Designing a minibinder for an ABM domain-containing protein

How can a small helical protein cover a surface that mixes oily and polar groups? The target, an ABM domain-containing protein from Sphingomonadales, presents hydrophobic side chains on strands and helices, interspersed with arginines and exposed backbone. Burying the oily parts is generally favorable, but polar groups taken out of water need new partners.

Target sequence: MQNLVFVRFFPKEGAFDRVKAILETMVENTRTEPGCLVYDLYEVKDPEGNGGVLGLVEQYRDDAALLAHREYQYYKDYRATIMDYLRAPIEVNLLNPIDVR

Starting binder, 68 residues: NYLKHMSFSDQKRFKKLIKEVMFEAQKKVLTEKEIDQVVQKIVDQAKERGIKGADQSKEYLRMLLLFQ

Predicted starting complex, target first:
């Protein structure tokens, strides 16, 4: 139930495109994992339509799939790099699906 | 609300503490053992600050650290 989360990244000024590129690579790689059900990237906009925040919806089959995700070299590479471009911690919201396709 | 067992004042203080610890903890990929250590560190610091009920939030904290 499914290990479903919304994750937000807060790039430093001037770093939006770099963070986006790192995450686009993560999308491509993570979607190849047999245990990954969802890994979708978004720009998150405020009510005035301003962006600058990147969001991911992630879902894994089970806890073992989440742990396996964390063991891939591309995951380690992303984590070794991305924090240098962020102005705030990565934020995670646990989601409970109510009506999803 | 994962923190609904805490008073509103304690929830506010706990969230601030969580953010402080998370920013440092997120600088490297943590093993499951290291995640458990960070979770315990947050709970211990909450107790030191007089925040009640943090020990009931361990699984929530663990999940926040696993998904990054």
């Amino acid at each position: 139930m499914q290990n479903l989360v919304f994750v937000r990244f807060f790039p430093k000024e001037g770093a939006f495109d770099r963070v986006k590129a790192i995450l686009e690579t993560m999308v491509e790689n993570t979607r190849t994992e047999p245990g990954c059900l969802v890994y979708d990237l978004y720009e998150v906009k405020d009510p005035e339509g301003n962006g600058g925040v990147l969001g991911l919806v992630e879902q894994y089959r089970d806890d073992a799939a989440l742990l396996a995700h964390r063991e891939y070299q591309y995951y380690k590479d992303y984590r070794a790099t991305i924090m240098d471009y962020l102005r705030a911690p990565i934020e995670v919201n646990l989601l409970n699906p109510i009506d999803v396709r | 609300n994962y923190l609904k067992h805490m008073s509103f004042s304690d929830q506010k203080r706990f969230k601030k503490l969580i953010k402080e610890v998370m920013f440092e903890a997120q600088k490297k990929v943590l093993t499951e053992k290291e995640i458990d250590q960070v979770v315990q560190k947050i709970v211990d610091q909450a107790k030191e600050r007089g925040i009640k009920g943090a020990d009931q939030s361990k699984e929530y904290l663990r999940m926040l650290l696993l998904f990054q």

All structures here are computed models, and the binding outcomes are predictions drawn from them, not measurements. Each mutant is built on and compared with the reference, the best design so far, initially the starting binder. Substitutions always belong to the binder.

1. Problem: If the binder carries L65Q/F67L, does its predicted binding get stronger? Solution: No, it weakens. In binder helix 3, F67 rests against target N3, V5, Y60, L66 and V92. Leucine loses N3 and V92, suggesting that it fills this largely hydrophobic patch less well. Binder position 65 keeps its backbone hydrogen bond to target R70, though that substitution may also contribute.

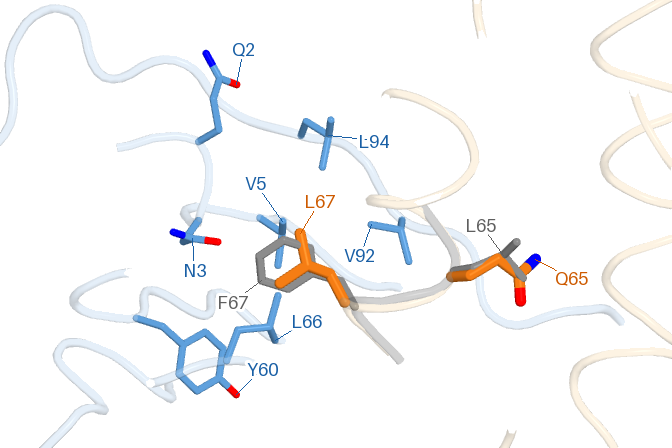
L65Q/F67L near target V5, Y60 and V92, with old side chains gray, new ones orange and target residues blue. Only one of the repeated predictions is pictured each time, with dashes for its possible hydrogen bonds; the description keeps to bonds found in a majority of the models.

2. Problem: Does modeled binding get worse or better with Q26Y/F67L? Solution: Much worse, most likely. In binder helix 1, Q26 lies against target M83, P89 and I90 and hydrogen-bonds to the I90 backbone. The mutant cannot be placed reliably, so we can only infer that tyrosine disturbs this fit while leucine again covers less surface.

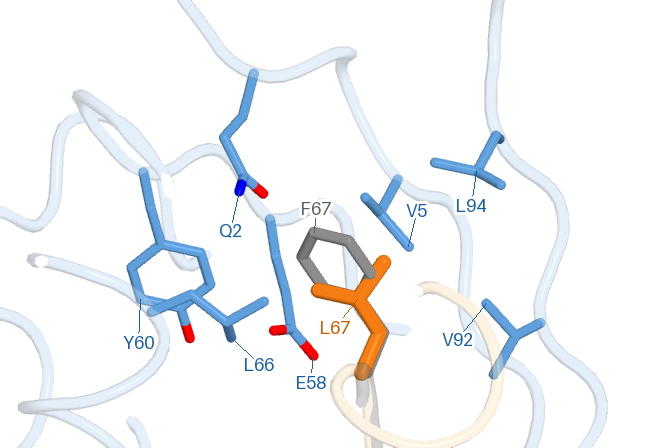
F67L beside target V5, Y60, L66 and V92.

3. Problem: Is Q26I/K27F expected to increase affinity? Solution: No, a decrease is expected. Binder I26 keeps a backbone hydrogen bond to target R79 but loses glutamine's packing and its bond to target I90, which a hydrocarbon side chain cannot make. Binder F27 gains packing on target M83, apparently too little to compensate.

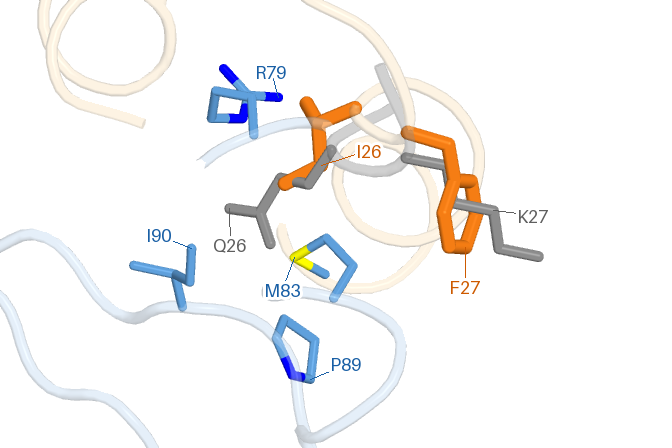
Q26I/K27F near target R79, M83, P89 and I90.

4. Problem: Would Q26L/E32L strengthen predicted binding? Solution: No, it would weaken it. Like isoleucine, binder L26 loses the packing on target M83, P89 and I90 and the bond to I90. Position 32, in binder helix 2, still meets target L67, while binder V29 leaves target Y75. Losing glutamine is a plausible cause.

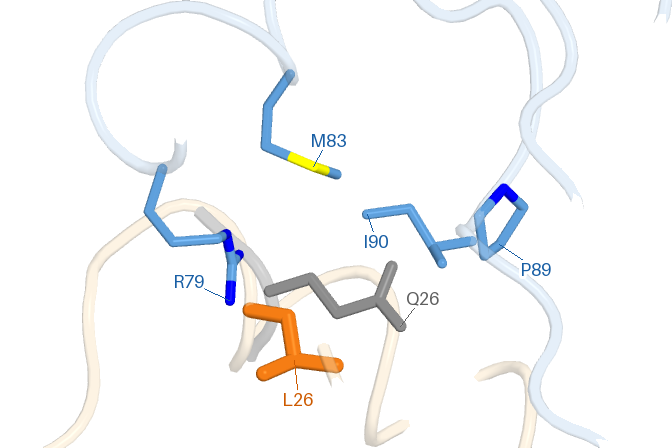
Q26L beside target M83, P89 and I90.

5. Problem: Is computed binding worse or better with F23W/F67Q? Solution: Far worse, most likely. F23, in binder helix 1, originally covers target M83, R87, A88 and P89. The mutant enlarges that ring and makes the hydrophobic position 67 polar. Either could disrupt the fit, but no dependable model of the complex emerges to show how.

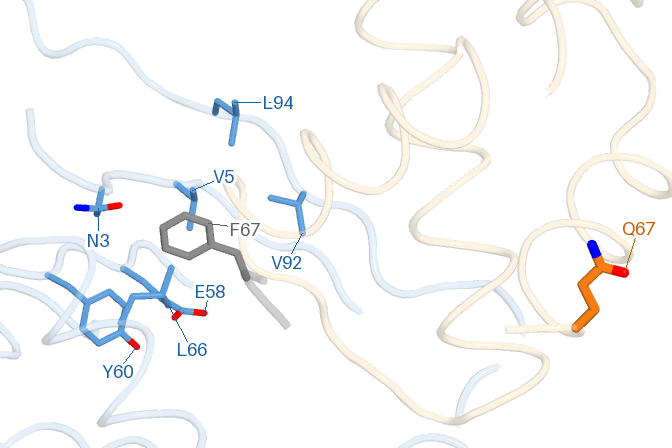
F67Q overlaid on the reference pose, near target V5, Y60 and V92.

6. Problem: Should we expect higher affinity from F23Y/E32I? Solution: No, we should expect lower affinity. Binder Y23 retains only target P89 among phenylalanine's partners, while I32 still contacts target L67. Binder L64 gains contact with target L94. These changes do not reveal which substitution is responsible.

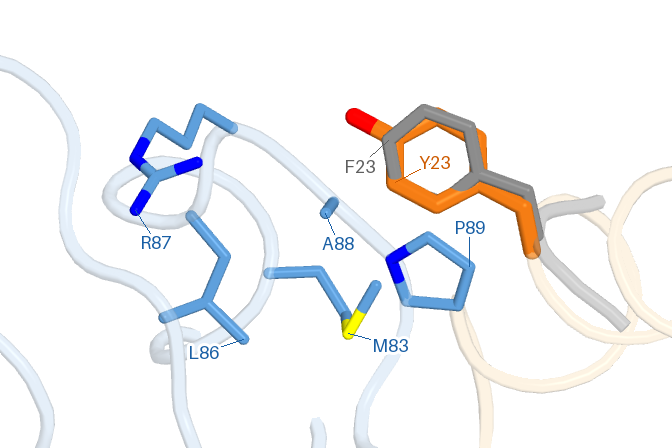
F23Y near target M83, R87, A88 and P89.

7. Problem: With Q26M/L65W, would the modeled binder hold more tightly? Solution: No, less tightly. Methionine preserves glutamine's packing but lacks its hydrogen bond to the target I90 backbone, and binder K28 loses its backbone bond to target R79. Binder W65 keeps the backbone bond to target R70. Glutamine's amide therefore seems valuable, although the bulky tryptophan may share the blame.

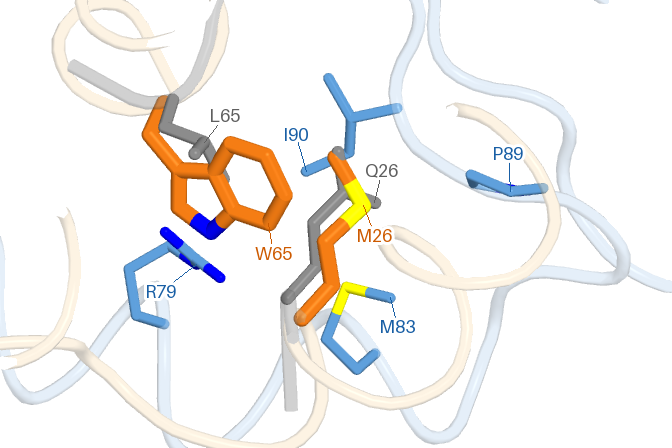
Q26M/L65W with target R79, M83, P89 and I90.

8. Problem: Does K19D/F23I make predicted binding worse or better? Solution: Most likely neither. In binder helix 1, D19 gives up lysine's salt bridge to target E91, and I23 keeps only target P89. New contacts from binder E59 and L64 to target M1 and L94, respectively, may compensate. The reference stays unchanged.

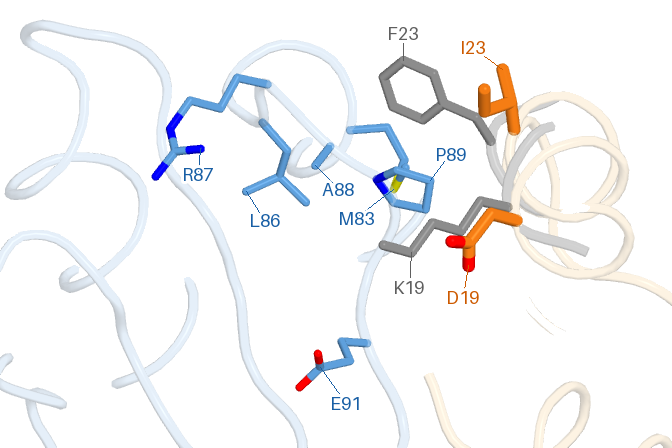
K19D/F23I near target M83, P89 and E91.

9. Problem: Is L30A/Q68L expected to raise affinity? Solution: Yes, an increase is expected. At the binder's C terminus, leucine trades glutamine's hydrogen bond to target R79 for packing against R79 and I90, keeping the backbone bond to target Y78. Arginine's hydrocarbon stem and the nearby isoleucine plausibly suit an oily partner. Binder loop position 30 retains its backbone bond to target R70. This mutant becomes the reference.

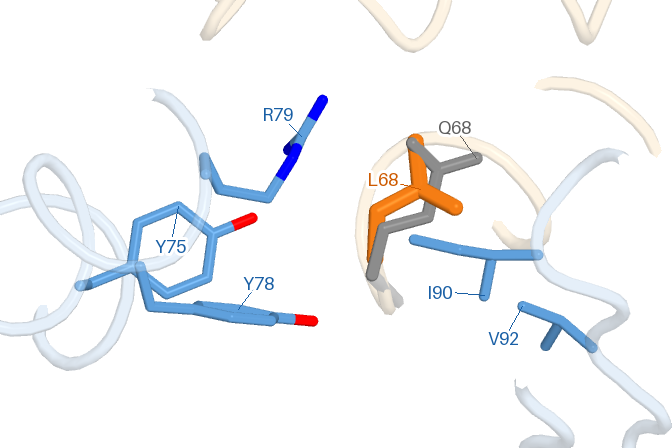
Q68L among target Y75, Y78, R79 and I90.

10. Problem: If the binder carries F23L/I35V, does computed binding strengthen? Solution: No, it weakens. Binder L23 reaches only target P89, and position 35, in helix 2, hardly meets target R70 before or after. Isoleucine at 23 loses the same contacts in mutant 8 without a net penalty, so contacts alone do not explain this.

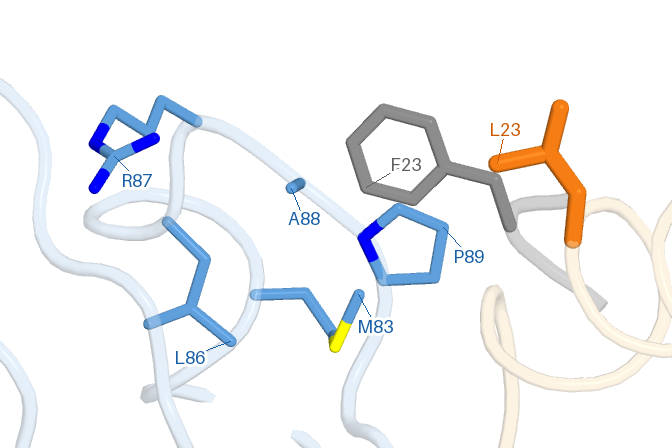
F23L near target M83, R87, A88 and P89.

11. Problem: Is binding predicted to be worse or better with F23P/A30L? Solution: Better, most likely. Binder P23 also contacts only target P89, and the restored L30 keeps the backbone bond to target R70. Binder Y2 and E59 now reach target M1, although E59 also nears the like-charged target D63. Proline might reshape helix 1, or the returning leucine might help; the contacts do not decide. Both substitutions enter the reference.

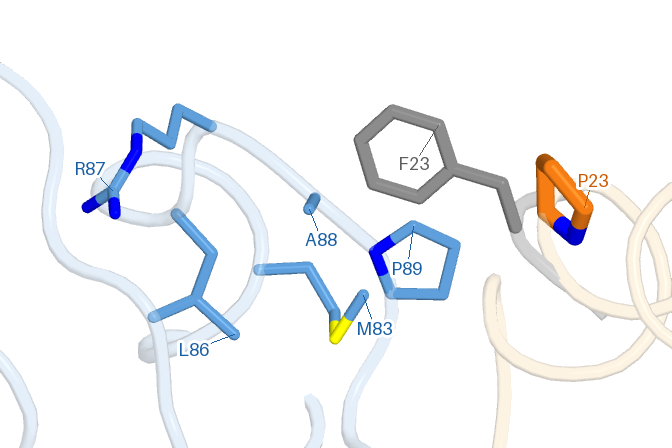
F23P beside target M83, R87, A88 and P89.

12. Problem: Is an affinity gain expected from K15E/L68N? Solution: No, a loss is expected. Position 15, in binder helix 1, has no lasting target contact in either form. Binder N68 loses the packing on target R79 and I90, and its backbone bond moves from target Y78 to R79. A short polar side chain probably suits this spot less well.

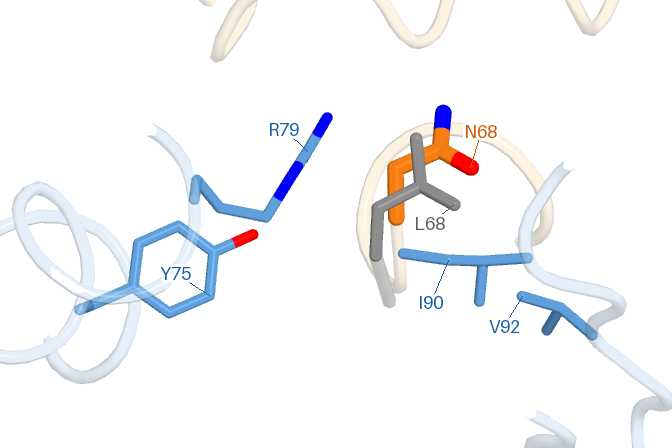
L68N near target Y75, R79 and I90.

13. Problem: Would F67N/L68Y give stronger modeled binding? Solution: No, weaker. Binder Y68 preserves leucine's contacts, whereas N67 loses target N3 and Y60 and puts an amide against target V5, L66 and V92. Removing the ring from that oily patch is the likelier cause.

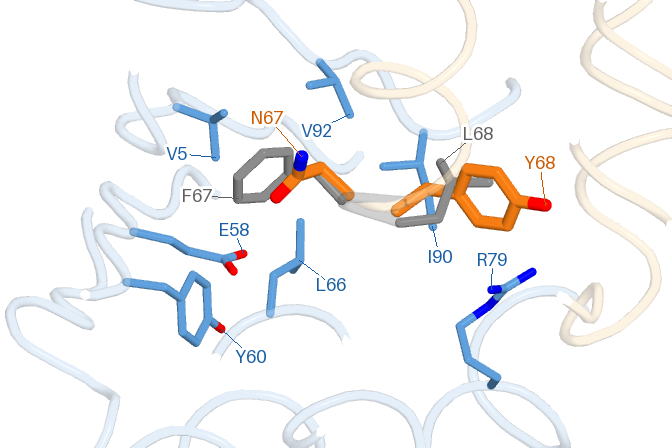
F67N/L68Y with target V5, Y60, R79 and I90.

14. Problem: Does predicted binding worsen or improve with V29F/L68A? Solution: Most likely neither. Binder A68 loses the packing on target R79 and I90. In the binder loop, F29 keeps target Y75 and exchanges R79 for R70 and K76, while binder K28 loses its bond to target R79. The larger ring may offset these losses. Neither substitution is carried forward.

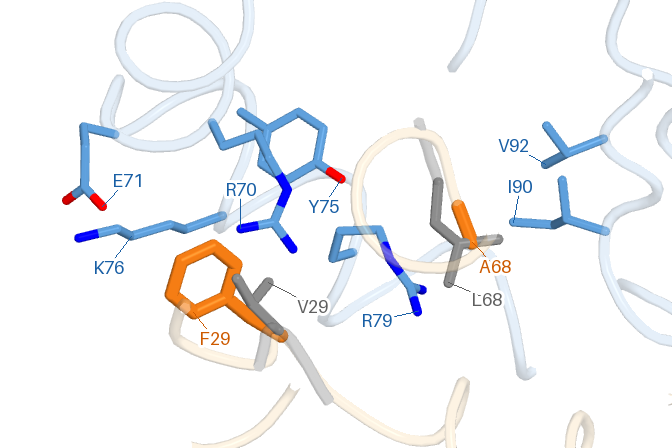
V29F/L68A near target R70, Y75, K76 and R79.

15. Problem: Is L30P/E32S expected to increase affinity? Solution: No, a decrease is expected. Binder P30 keeps the backbone bond to target R70, but the short S32 only grazes target L67. Binder V29 and F67 also lose target Y75 and V92, respectively, suggesting a shift that spreads beyond the substituted sites.

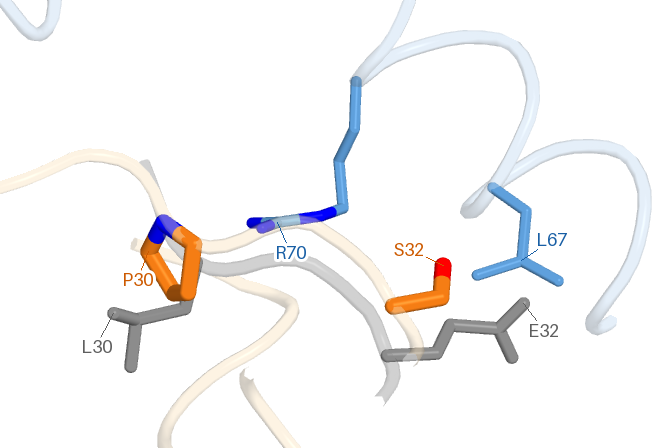
L30P/E32S beside target L67 and R70.

16. Problem: If the binder carries Y2D/F67Y, does predicted binding get stronger? Solution: Yes, it does. Near the binder's N terminus, D2 gives up tyrosine's packing on target M1 and L94. Binder Y67 loses target N3 but keeps a ring against V5, Y60, L66 and V92, and binder L68 gains a backbone hydrogen bond to target Y75. A better-seated C terminus may explain the gain, though neither substitution is tested alone. Both join the reference.

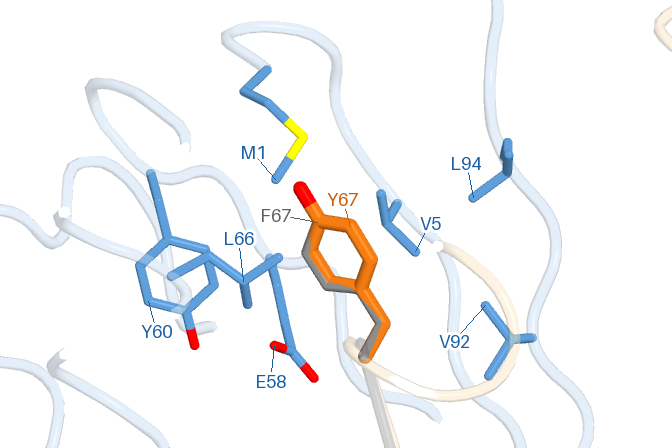
F67Y among target V5, E58, Y60, L66 and V92.

17. Problem: Is modeled binding worse or better with E32Y/L65Q? Solution: Much worse, most likely. Binder Y32 still meets target L67, but binder positions 65 and 66 lose their backbone bonds to target R70, and L68 loses its bond to target Y78. The substitutions may displace the end of helix 3.

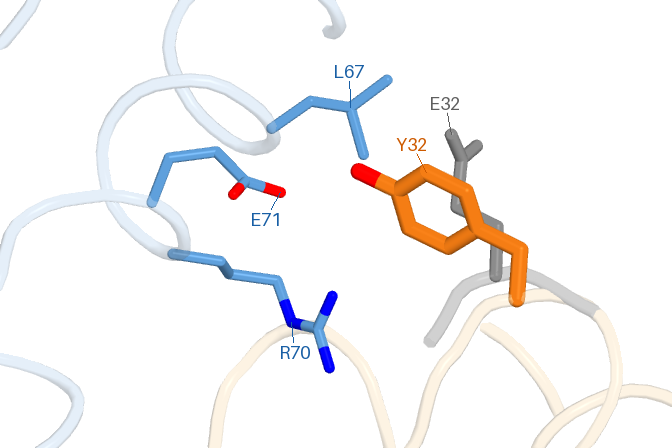
E32Y near target L67, R70 and E71.

18. Problem: Should we expect P23M/L68S to raise affinity? Solution: No, it is expected to fall. Binder M23 contacts target P89, as proline does. Binder S68 makes backbone bonds to target Y78 and R79 but loses the Y75 bond and the packing on R79 and I90, again suggesting that hydrophobic bulk helps here.

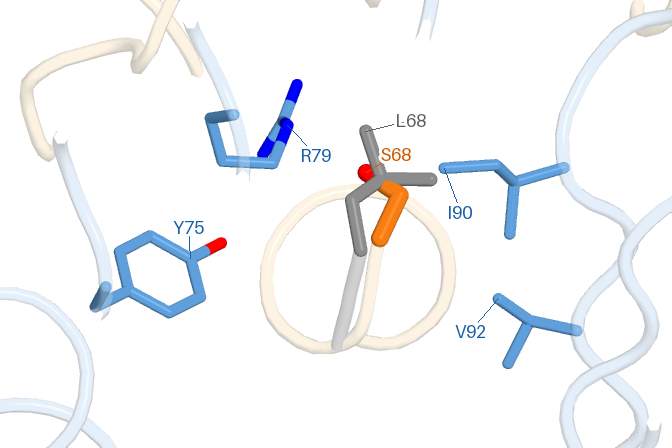
L68S beside target Y75, R79 and I90.

19. Problem: Would E32Y/L66F strengthen computed binding? Solution: No, it would weaken it greatly. Binder Y32 has no lasting target contact, while binder F66 keeps leucine's contacts with target L66 and R70 and adds target L67. The contacts hardly explain so large a drop, but E32Y is shared with mutant 17 and is therefore suspect.

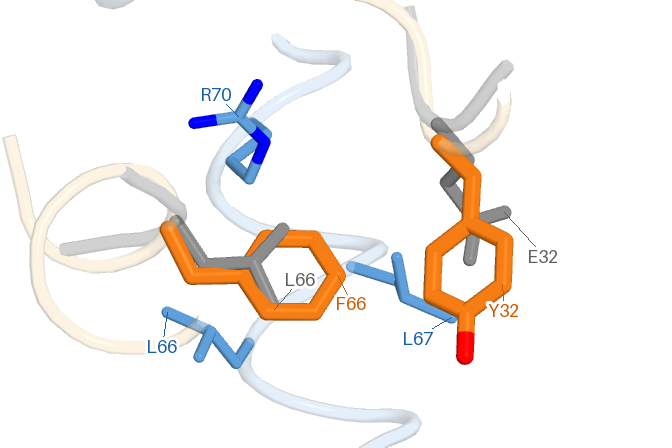
E32Y/L66F with target L66, L67 and R70.

The best design is mutant 16, which carries Y2D/F23P/F67Y/Q68L relative to the starting binder and is predicted to bind far better.

Final sequence: NDLKHMSFSDQKRFKKLIKEVMPEAQKKVLTEKEIDQVVQKIVDQAKERGIKGADQSKEYLRMLLLYL

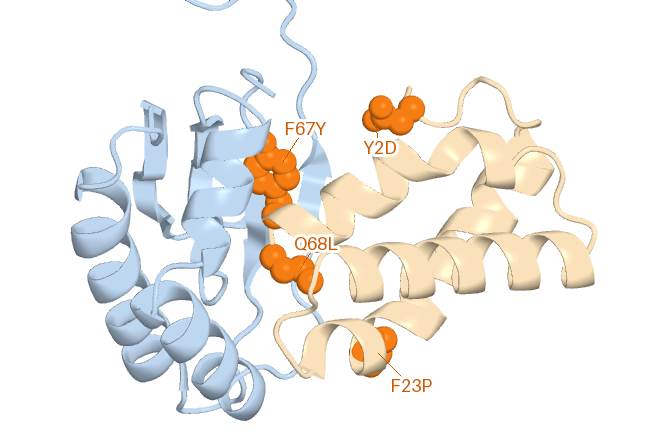
The final complex, with the target pale blue, the binder pale orange and side chains that differ from the start as orange spheres.

What does this target want from a binder? Every mutant changes two residues, so preferences at single positions are inferences. The predictions favor an aromatic ring at binder position 67, against target V5, Y60, L66 and V92, and leucine at 68, against target R79 and I90. They favor glutamine at binder position 26, which both packs and hydrogen-bonds to the target backbone. Around these, the best model keeps backbone bonds from binder 30, 65 and 66 to target R70 and from binder 26 and 28 to target R79, while binder Y60, M63 and L64 cover the target strand bearing V92 and L94. Broad coverage from binder position 23 appears unnecessary, since proline serves there.

The predictions disfavor mutants that replace binder Q26, remove the ring at 67 or put a small polar residue at 68. They also favor leaving binder E32 and L65 alone, and especially avoiding tyrosine at 32.